# Substitutions in a nanobody against a LytTR family regulator

The target was a LytTR family transcriptional regulator from Lacihabitans, possibly a single domain of it. Its site spanned helices and loops, combining acidic and hydrophobic surfaces.

Target sequence: MALKNLHIIRNIELDPEDILMFESDVNYSLIWLQNGRKLTVAKTLKQISEIVKDAPFVRVNRQVMLNAFHVKCLGDNTNKQTVELNNGVKITFSRRRAADAQNYIQKYLIN

Starting nanobody: EVQLVESGGGVVQPGGSLRLSCVASRITEDLEYMAWYRQTPGNQRDWLATISRRGTTKYADSVKGRFTVSRDNAKNTVYLQMNSLRPEDTALYYCRDVGKDYWGQGTLVTVSS

The predicted pose of the binder on its target:
């Protein structure tokens, strides 16, 4: 069994474990890396989802597809439809996606 | 469809060690995130440890420092090294392919004097 890199940007291979999330930004998507770098790609989240289908990415709203392995915790009392990533960024689930996305994420939480 | 088979369970005295193995067969894709759980009668399965494809590990507080998860990708095998075993570690131990939600049949560990 070998590590499987992703080809999201032409001529660049990425390890899916190095990616925190993908964020849609008008005409492109941002790739947020664990090391704090952000890369830009001219692909939609839908196009990216096909490339990353074997890694634990989940769409949580219209703008964000996050890596479930890098989730720190789900929501708090005042904002029950949120998820916090290991870098401290908080993302709000869309109402439509919340139940399925939370169930997916729970499989990877250490708690 | 992936088939997971655990082995290495047995009877051991308190303070002893065991190494469990989880062998995957019928693989059509790389193993991704693999995890170990245990279950006592009448209770839900408790998460113990997870290991990513490249070997990044996470542990439950109850076993951190005593248990070590590892993998041998060439053999499609995941291991759980259990040290300093206690009677409360007595359980049926399962491996899981987290993303595909496949479970093995379990291997029994009994810690008693």

All structures and binding effects described here were computed, not measured. Numbering is sequential along each chain, and residues belong to the binder unless assigned to the target.

Initially, CDR2 Arg54 formed salt bridges with target Asp15, Glu17 and Asp18, while CDR1 Tyr33 lay against target Pro56, Phe69 and Tyr108. Each variant was made from, and compared with, the best design so far, termed the parent.

## p.Leu31Val and p.Arg96Glu

Binding was modelled for p.Leu31Val with p.Arg96Glu, which hurt it severely. CDR1 Leu31 had lacked stable contacts, and CDR3 Arg96 had only grazed target Lys107. No reliable pose emerged, which these sparse contacts did not explain.

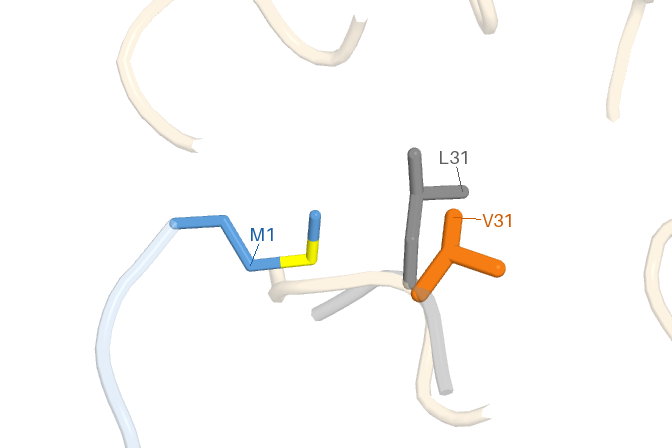
p.Leu31Val overlaid on the parent's pose near target Met1, with the old side chain gray, the new orange and the target blue. Dashes in these pictures mark polar contacts in a single prediction; some don't hold up in repeat predictions, and the text doesn't count them.

## p.Arg53Lys and p.Arg54Lys

With p.Arg53Lys and p.Arg54Lys in CDR2, predicted binding deteriorated sharply. Arg53 had contacted target Leu3 and Lys4, beside Arg54's salt bridges. The variant could not be placed confidently, suggesting that preserving charge was insufficient.

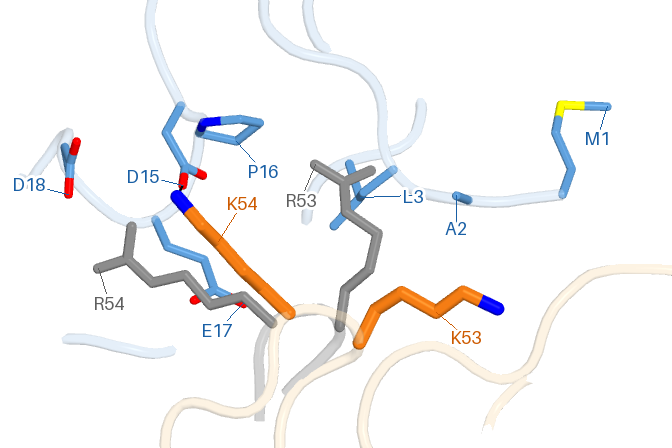
p.Arg53Lys and p.Arg54Lys with target Leu3, Asp15, Glu17 and Asp18.

## p.Asp30Asn and p.Arg54Glu

Here p.Asp30Asn and p.Arg54Glu greatly lowered predicted binding. CDR1 Asp30 had merely brushed the target's N-terminus. No dependable complex formed, plausibly because Glu54 would repel the acidic cluster that arginine had engaged.

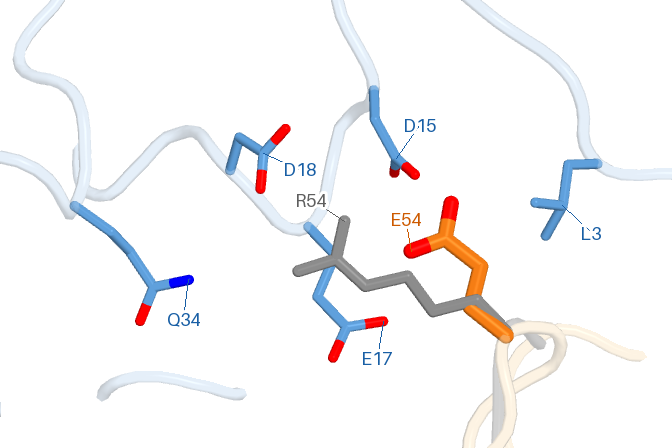
p.Arg54Glu overlaid on the parent's pose near target Asp15, Glu17 and Asp18.

## p.Arg53Phe and p.Arg96Asp

After p.Arg53Phe and p.Arg96Asp, the binder showed a large loss in predicted affinity. Phenylalanine could not reproduce Arg53's hydrogen bond to the target Lys4 backbone, but the pose was uncertain and neither substitution could be singled out.

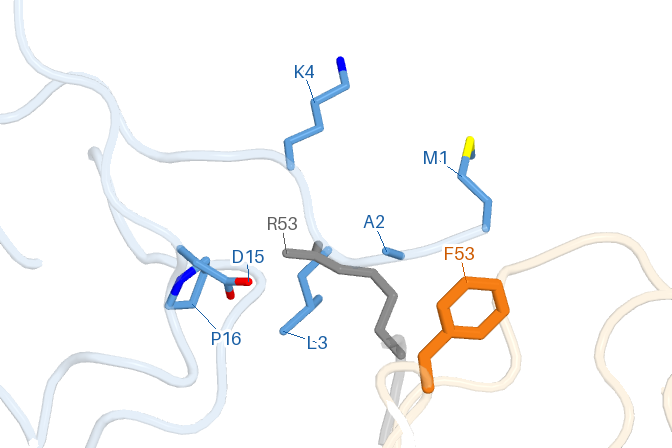
p.Arg53Phe with target Leu3 and Lys4.

## p.Glu32Thr and p.Val98Leu

Binding was computed for p.Glu32Thr with p.Val98Leu, which helped it. In CDR3, Leu98 retained valine's packing against target Lys107 and Tyr108 and added a hydrogen bond from its backbone to that lysine. CDR1 position 32 still only skimmed target Asp54, although removing its charge may have eased repulsion. Both substitutions were carried forward.

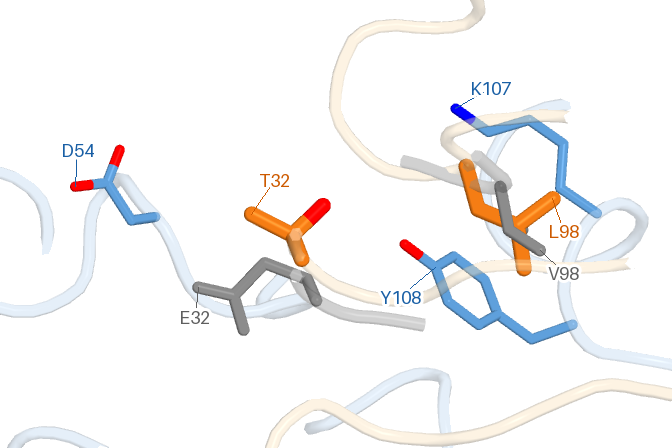
p.Glu32Thr and p.Val98Leu with target Asp54, Lys107 and Tyr108.

## p.Glu29Ser and p.Arg54Lys

With p.Glu29Ser and p.Arg54Lys, modelled binding fell far below the parent's. CDR1 position 29 made no persistent contact in either design. Lys54 kept salt bridges to target Asp15 and Asp18 but lost the one to target Glu17, a likely cost despite a new backbone hydrogen bond there.

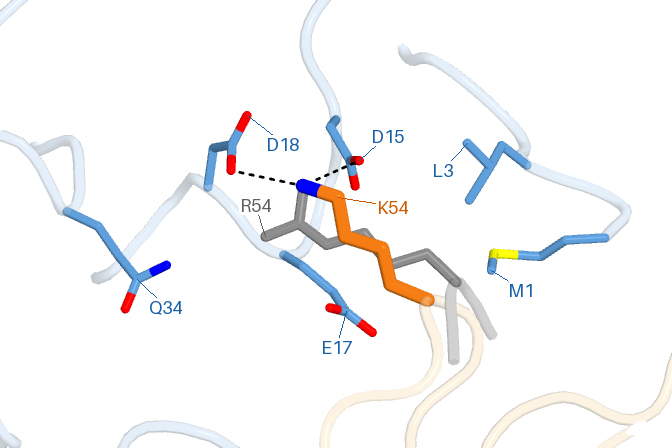
p.Arg54Lys with target Asp15, Glu17 and Asp18.

## p.Thr56Arg and p.Leu98Glu

Here p.Thr56Arg and p.Leu98Glu lowered expected binding steeply. CDR2 Thr56 had hydrogen-bonded to target Glu17 and rested on target Phe69. Arginine may have crowded that spot, while glutamate may have suited Leu98's packing site poorly; no trustworthy pose was available to check.

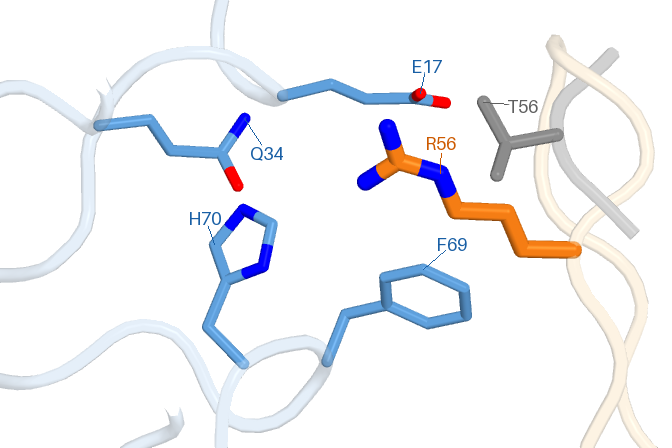
p.Thr56Arg with target Glu17 and Phe69.

## p.Arg53Val and p.Gly99Val

After p.Arg53Val and p.Gly99Val, the binder gained predicted affinity. Whereas CDR3 Gly99 had scarcely reached target Tyr108, Val99 packed against target loop residues Asp54, Ala55 and Pro56. Val53 kept contact with target Leu3, which Arg54 relinquished, and added target Met1. Extra nonpolar packing probably contributed, and this variant became the parent.

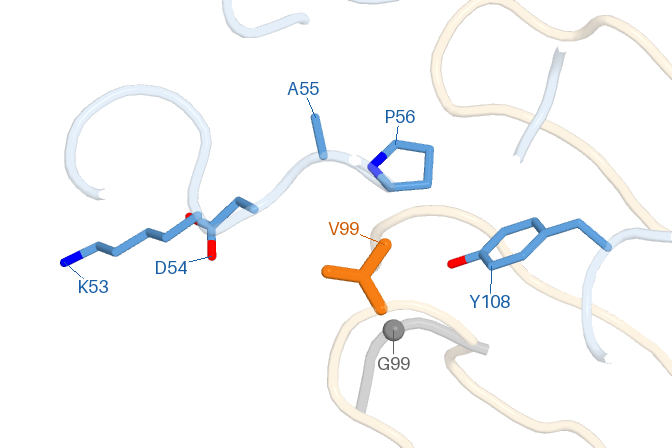
p.Gly99Val with target Asp54, Ala55, Pro56 and Tyr108.

## p.Tyr33Gln and p.Leu98Val

Binding was modelled for p.Tyr33Gln with p.Leu98Val, which hurt it greatly and left the pose unresolved. Since the starting design had accommodated Val98, losing the aromatic ring against target Pro56, Phe69 and Tyr108 seemed the likelier cause.

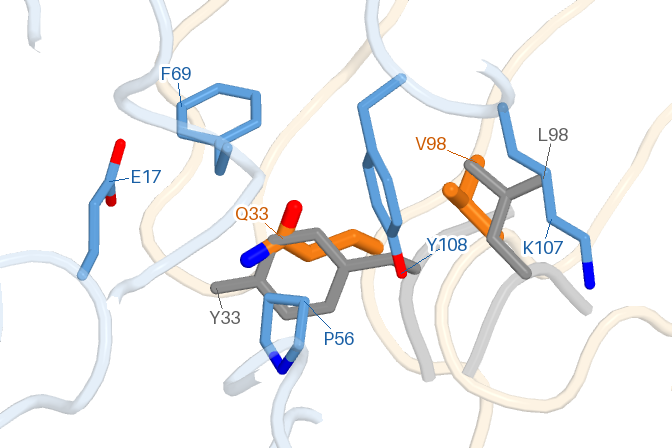
p.Tyr33Gln and p.Leu98Val with target Pro56, Phe69, Lys107 and Tyr108.

## p.Arg54Glu and p.Thr56Phe

With p.Arg54Glu and p.Thr56Phe, computed binding deteriorated severely, and no convincing arrangement was found. The pair reversed the charge facing the acidic cluster and removed a hydroxyl bonded to target Glu17; either could have been damaging.

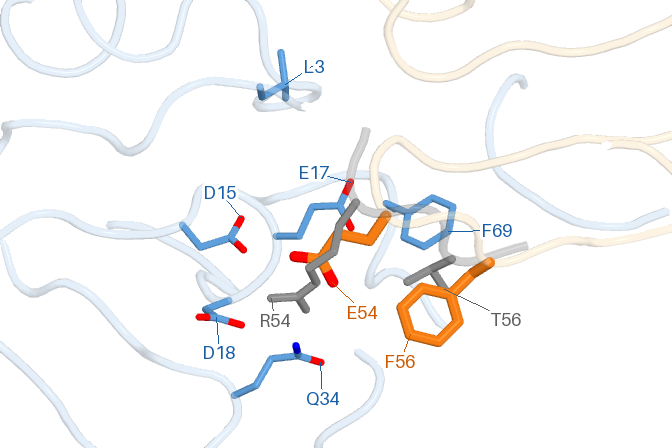
p.Arg54Glu and p.Thr56Phe with target Asp15, Glu17, Asp18 and Phe69.

## p.Arg96Leu and p.Asp101Glu

Here p.Arg96Leu and p.Asp101Glu in CDR3 strongly lowered predicted binding. Arg96 had packed against target Lys107 despite their like charges. Leu96 lost that contact, while Glu101 turned a marginal contact with the lysine into a salt bridge. The apparently better charge pairing did not explain the result.

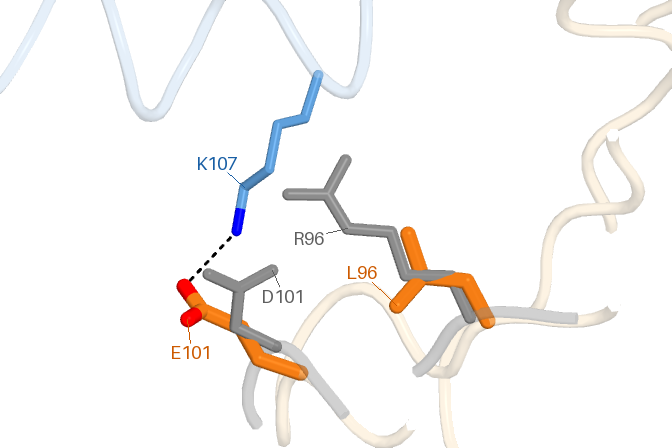
p.Arg96Leu and p.Asp101Glu with target Lys107.

## p.Thr32Asp and p.Arg54Lys

After p.Thr32Asp and p.Arg54Lys, the binder showed a large loss in expected affinity. Lys54 again lacked the salt bridge to target Glu17, Asp32 put negative charge near target Asp54, and Val99 lost target Ala55 and Pro56. Each may have contributed.

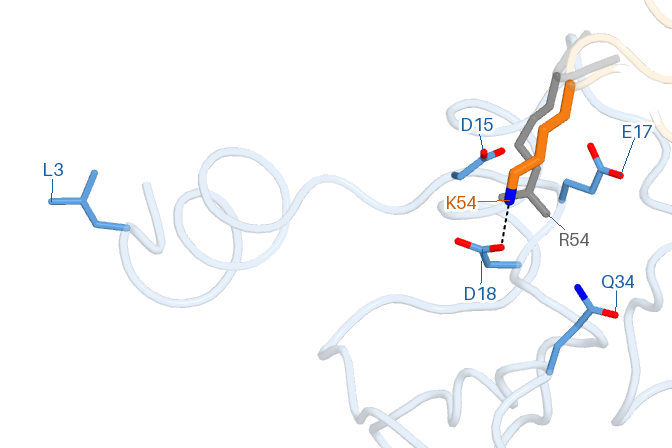
p.Arg54Lys with target Asp15, Glu17 and Asp18.

## p.Tyr33Phe and p.Val53Thr

Binding was computed for p.Tyr33Phe with p.Val53Thr, which hurt it. Phe33 preserved tyrosine's packing partners, whereas Thr53 exchanged target Met1 and Leu3 for target Lys4. Reduced hydrophobic contact was a plausible cause, although the missing tyrosine hydroxyl could also have mattered.

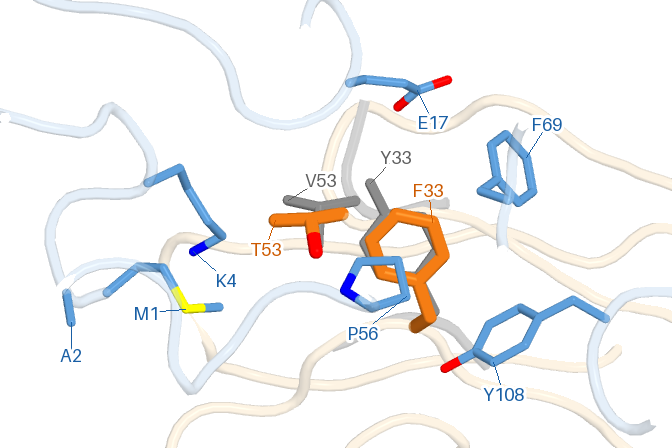
p.Tyr33Phe and p.Val53Thr with target Met1, Lys4, Pro56, Phe69 and Tyr108.

## p.Leu31Met and p.Ser52Pro

With p.Leu31Met and p.Ser52Pro, predicted binding declined. Position 31 still had no stable partner. In CDR2, Pro52 stayed against target Phe69 but lost serine's hydrogen bond to target Glu17, and Arg54 lost its salt bridge there. New hydrogen bonds, from Tyr33 to target Glu17 and from binder Asp30 to the target Ala2 backbone, apparently did not compensate.

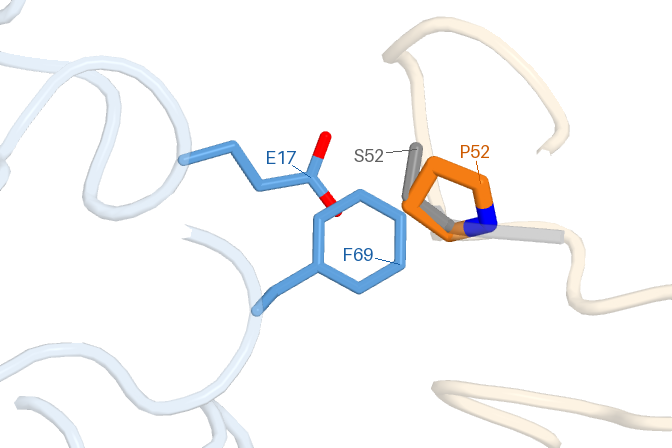
p.Ser52Pro with target Glu17 and Phe69.

## p.Leu98Val and p.Val99Asp

Here p.Leu98Val and p.Val99Asp sharply lowered modelled binding. Position 98 lost its backbone hydrogen bond to target Lys107. Asp99 left the loop that valine had covered and hydrogen-bonded to target Tyr104, Lys107 and Tyr108, seemingly a poor exchange.

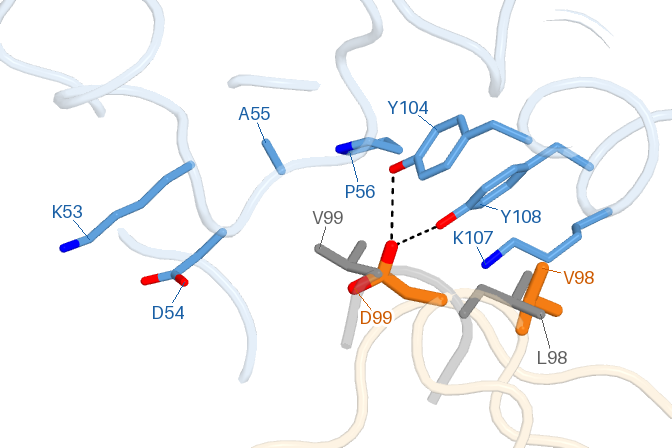
p.Leu98Val and p.Val99Asp with target Pro56, Tyr104, Lys107 and Tyr108.

## p.Thr32Tyr and p.Leu98Pro

After p.Thr32Tyr and p.Leu98Pro, predicted affinity dropped steeply, with no reliable placement. Proline lacks an amide hydrogen and may have disrupted the backbone bond to target Lys107. Tyrosine added bulk where Thr32 had lightly touched target Met1 and Asp54.

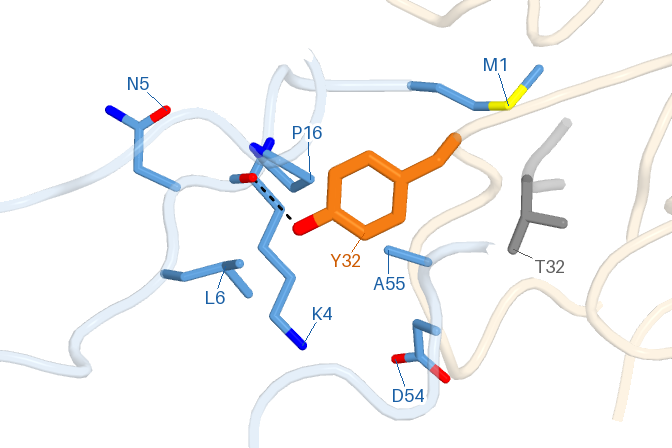
p.Thr32Tyr with target Met1, Lys4 and Asp54.

## p.Arg54Phe and p.Val99Leu

Binding was modelled for p.Arg54Phe with p.Val99Leu, which hurt it greatly. Phe54 lay against target Leu3, Pro16 and Glu17, but this packing probably could not replace the salt bridges. Leu99 retained target Asp54 and Pro56 while losing target Ala55.

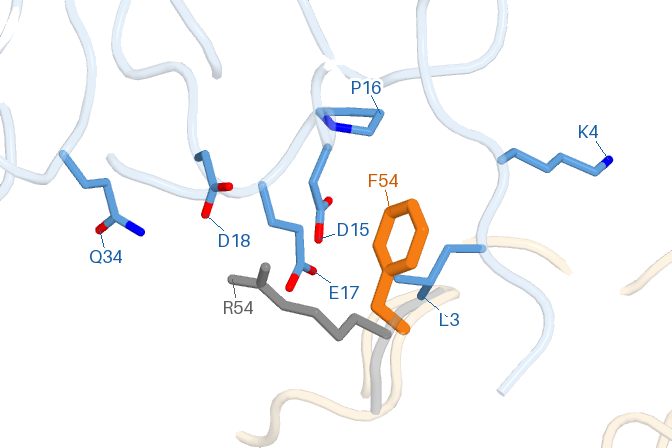
p.Arg54Phe with target Leu3, Pro16 and Glu17.

## p.Tyr33His and p.Arg54Lys

With p.Tyr33His and p.Arg54Lys, expected binding deteriorated severely, and the pose was uncertain. The smaller, more polar histidine may have fitted poorly against target Pro56, Phe69 and Tyr108, while lysine had previously engaged the acidic cluster less fully than arginine.

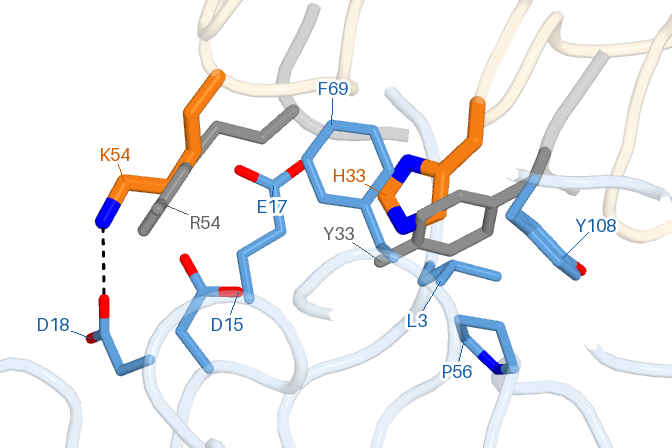
p.Tyr33His and p.Arg54Lys with target Asp15, Glu17, Asp18, Phe69 and Tyr108.

## Resulting design and target preferences

The best design carried p.Glu32Thr, p.Arg53Val, p.Val98Leu and p.Gly99Val. It was predicted to bind far better than the starting nanobody, with moderate confidence in its interface.

Final sequence: EVQLVESGGGVVQPGGSLRLSCVASRITEDLTYMAWYRQTPGNQRDWLATISVRGTTKYADSVKGRFTVSRDNAKNTVYLQMNSLRPEDTALYYCRDLVKDYWGQGTLVTVSS

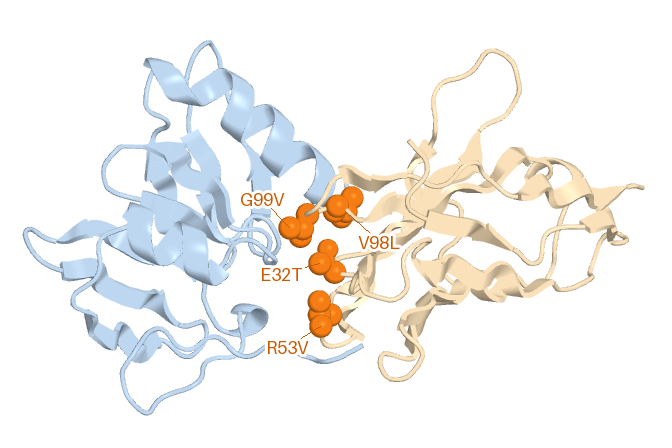
The whole complex, with the target pale blue, the binder pale orange and substituted side chains as orange spheres.

Because substitutions came in pairs, individual preferences remained inferences. The predictions favored Arg54 against target Asp15, Glu17 and Asp18, flanked by small hydroxyl residues at binder positions 52 and 56 that bonded to target Glu17. They also favored aromatic Tyr33 against target Pro56, Phe69 and Tyr108. Aliphatic side chains completed the interface: Val53 on target Met1 and Leu3, binder Leu98 on target Tyr108, and binder Val99 on the loop around target Ala55. Binder Trp47 and Lys58 contacted target Ile110 but were never varied.

The predictions argued against replacing Arg54, even with lysine, and against glutamine or histidine at binder position 33, acids at 98 or 99, and proline at 52 or 98. Every variant replacing Arg96 also fared poorly, despite that residue's proximity to a like charge.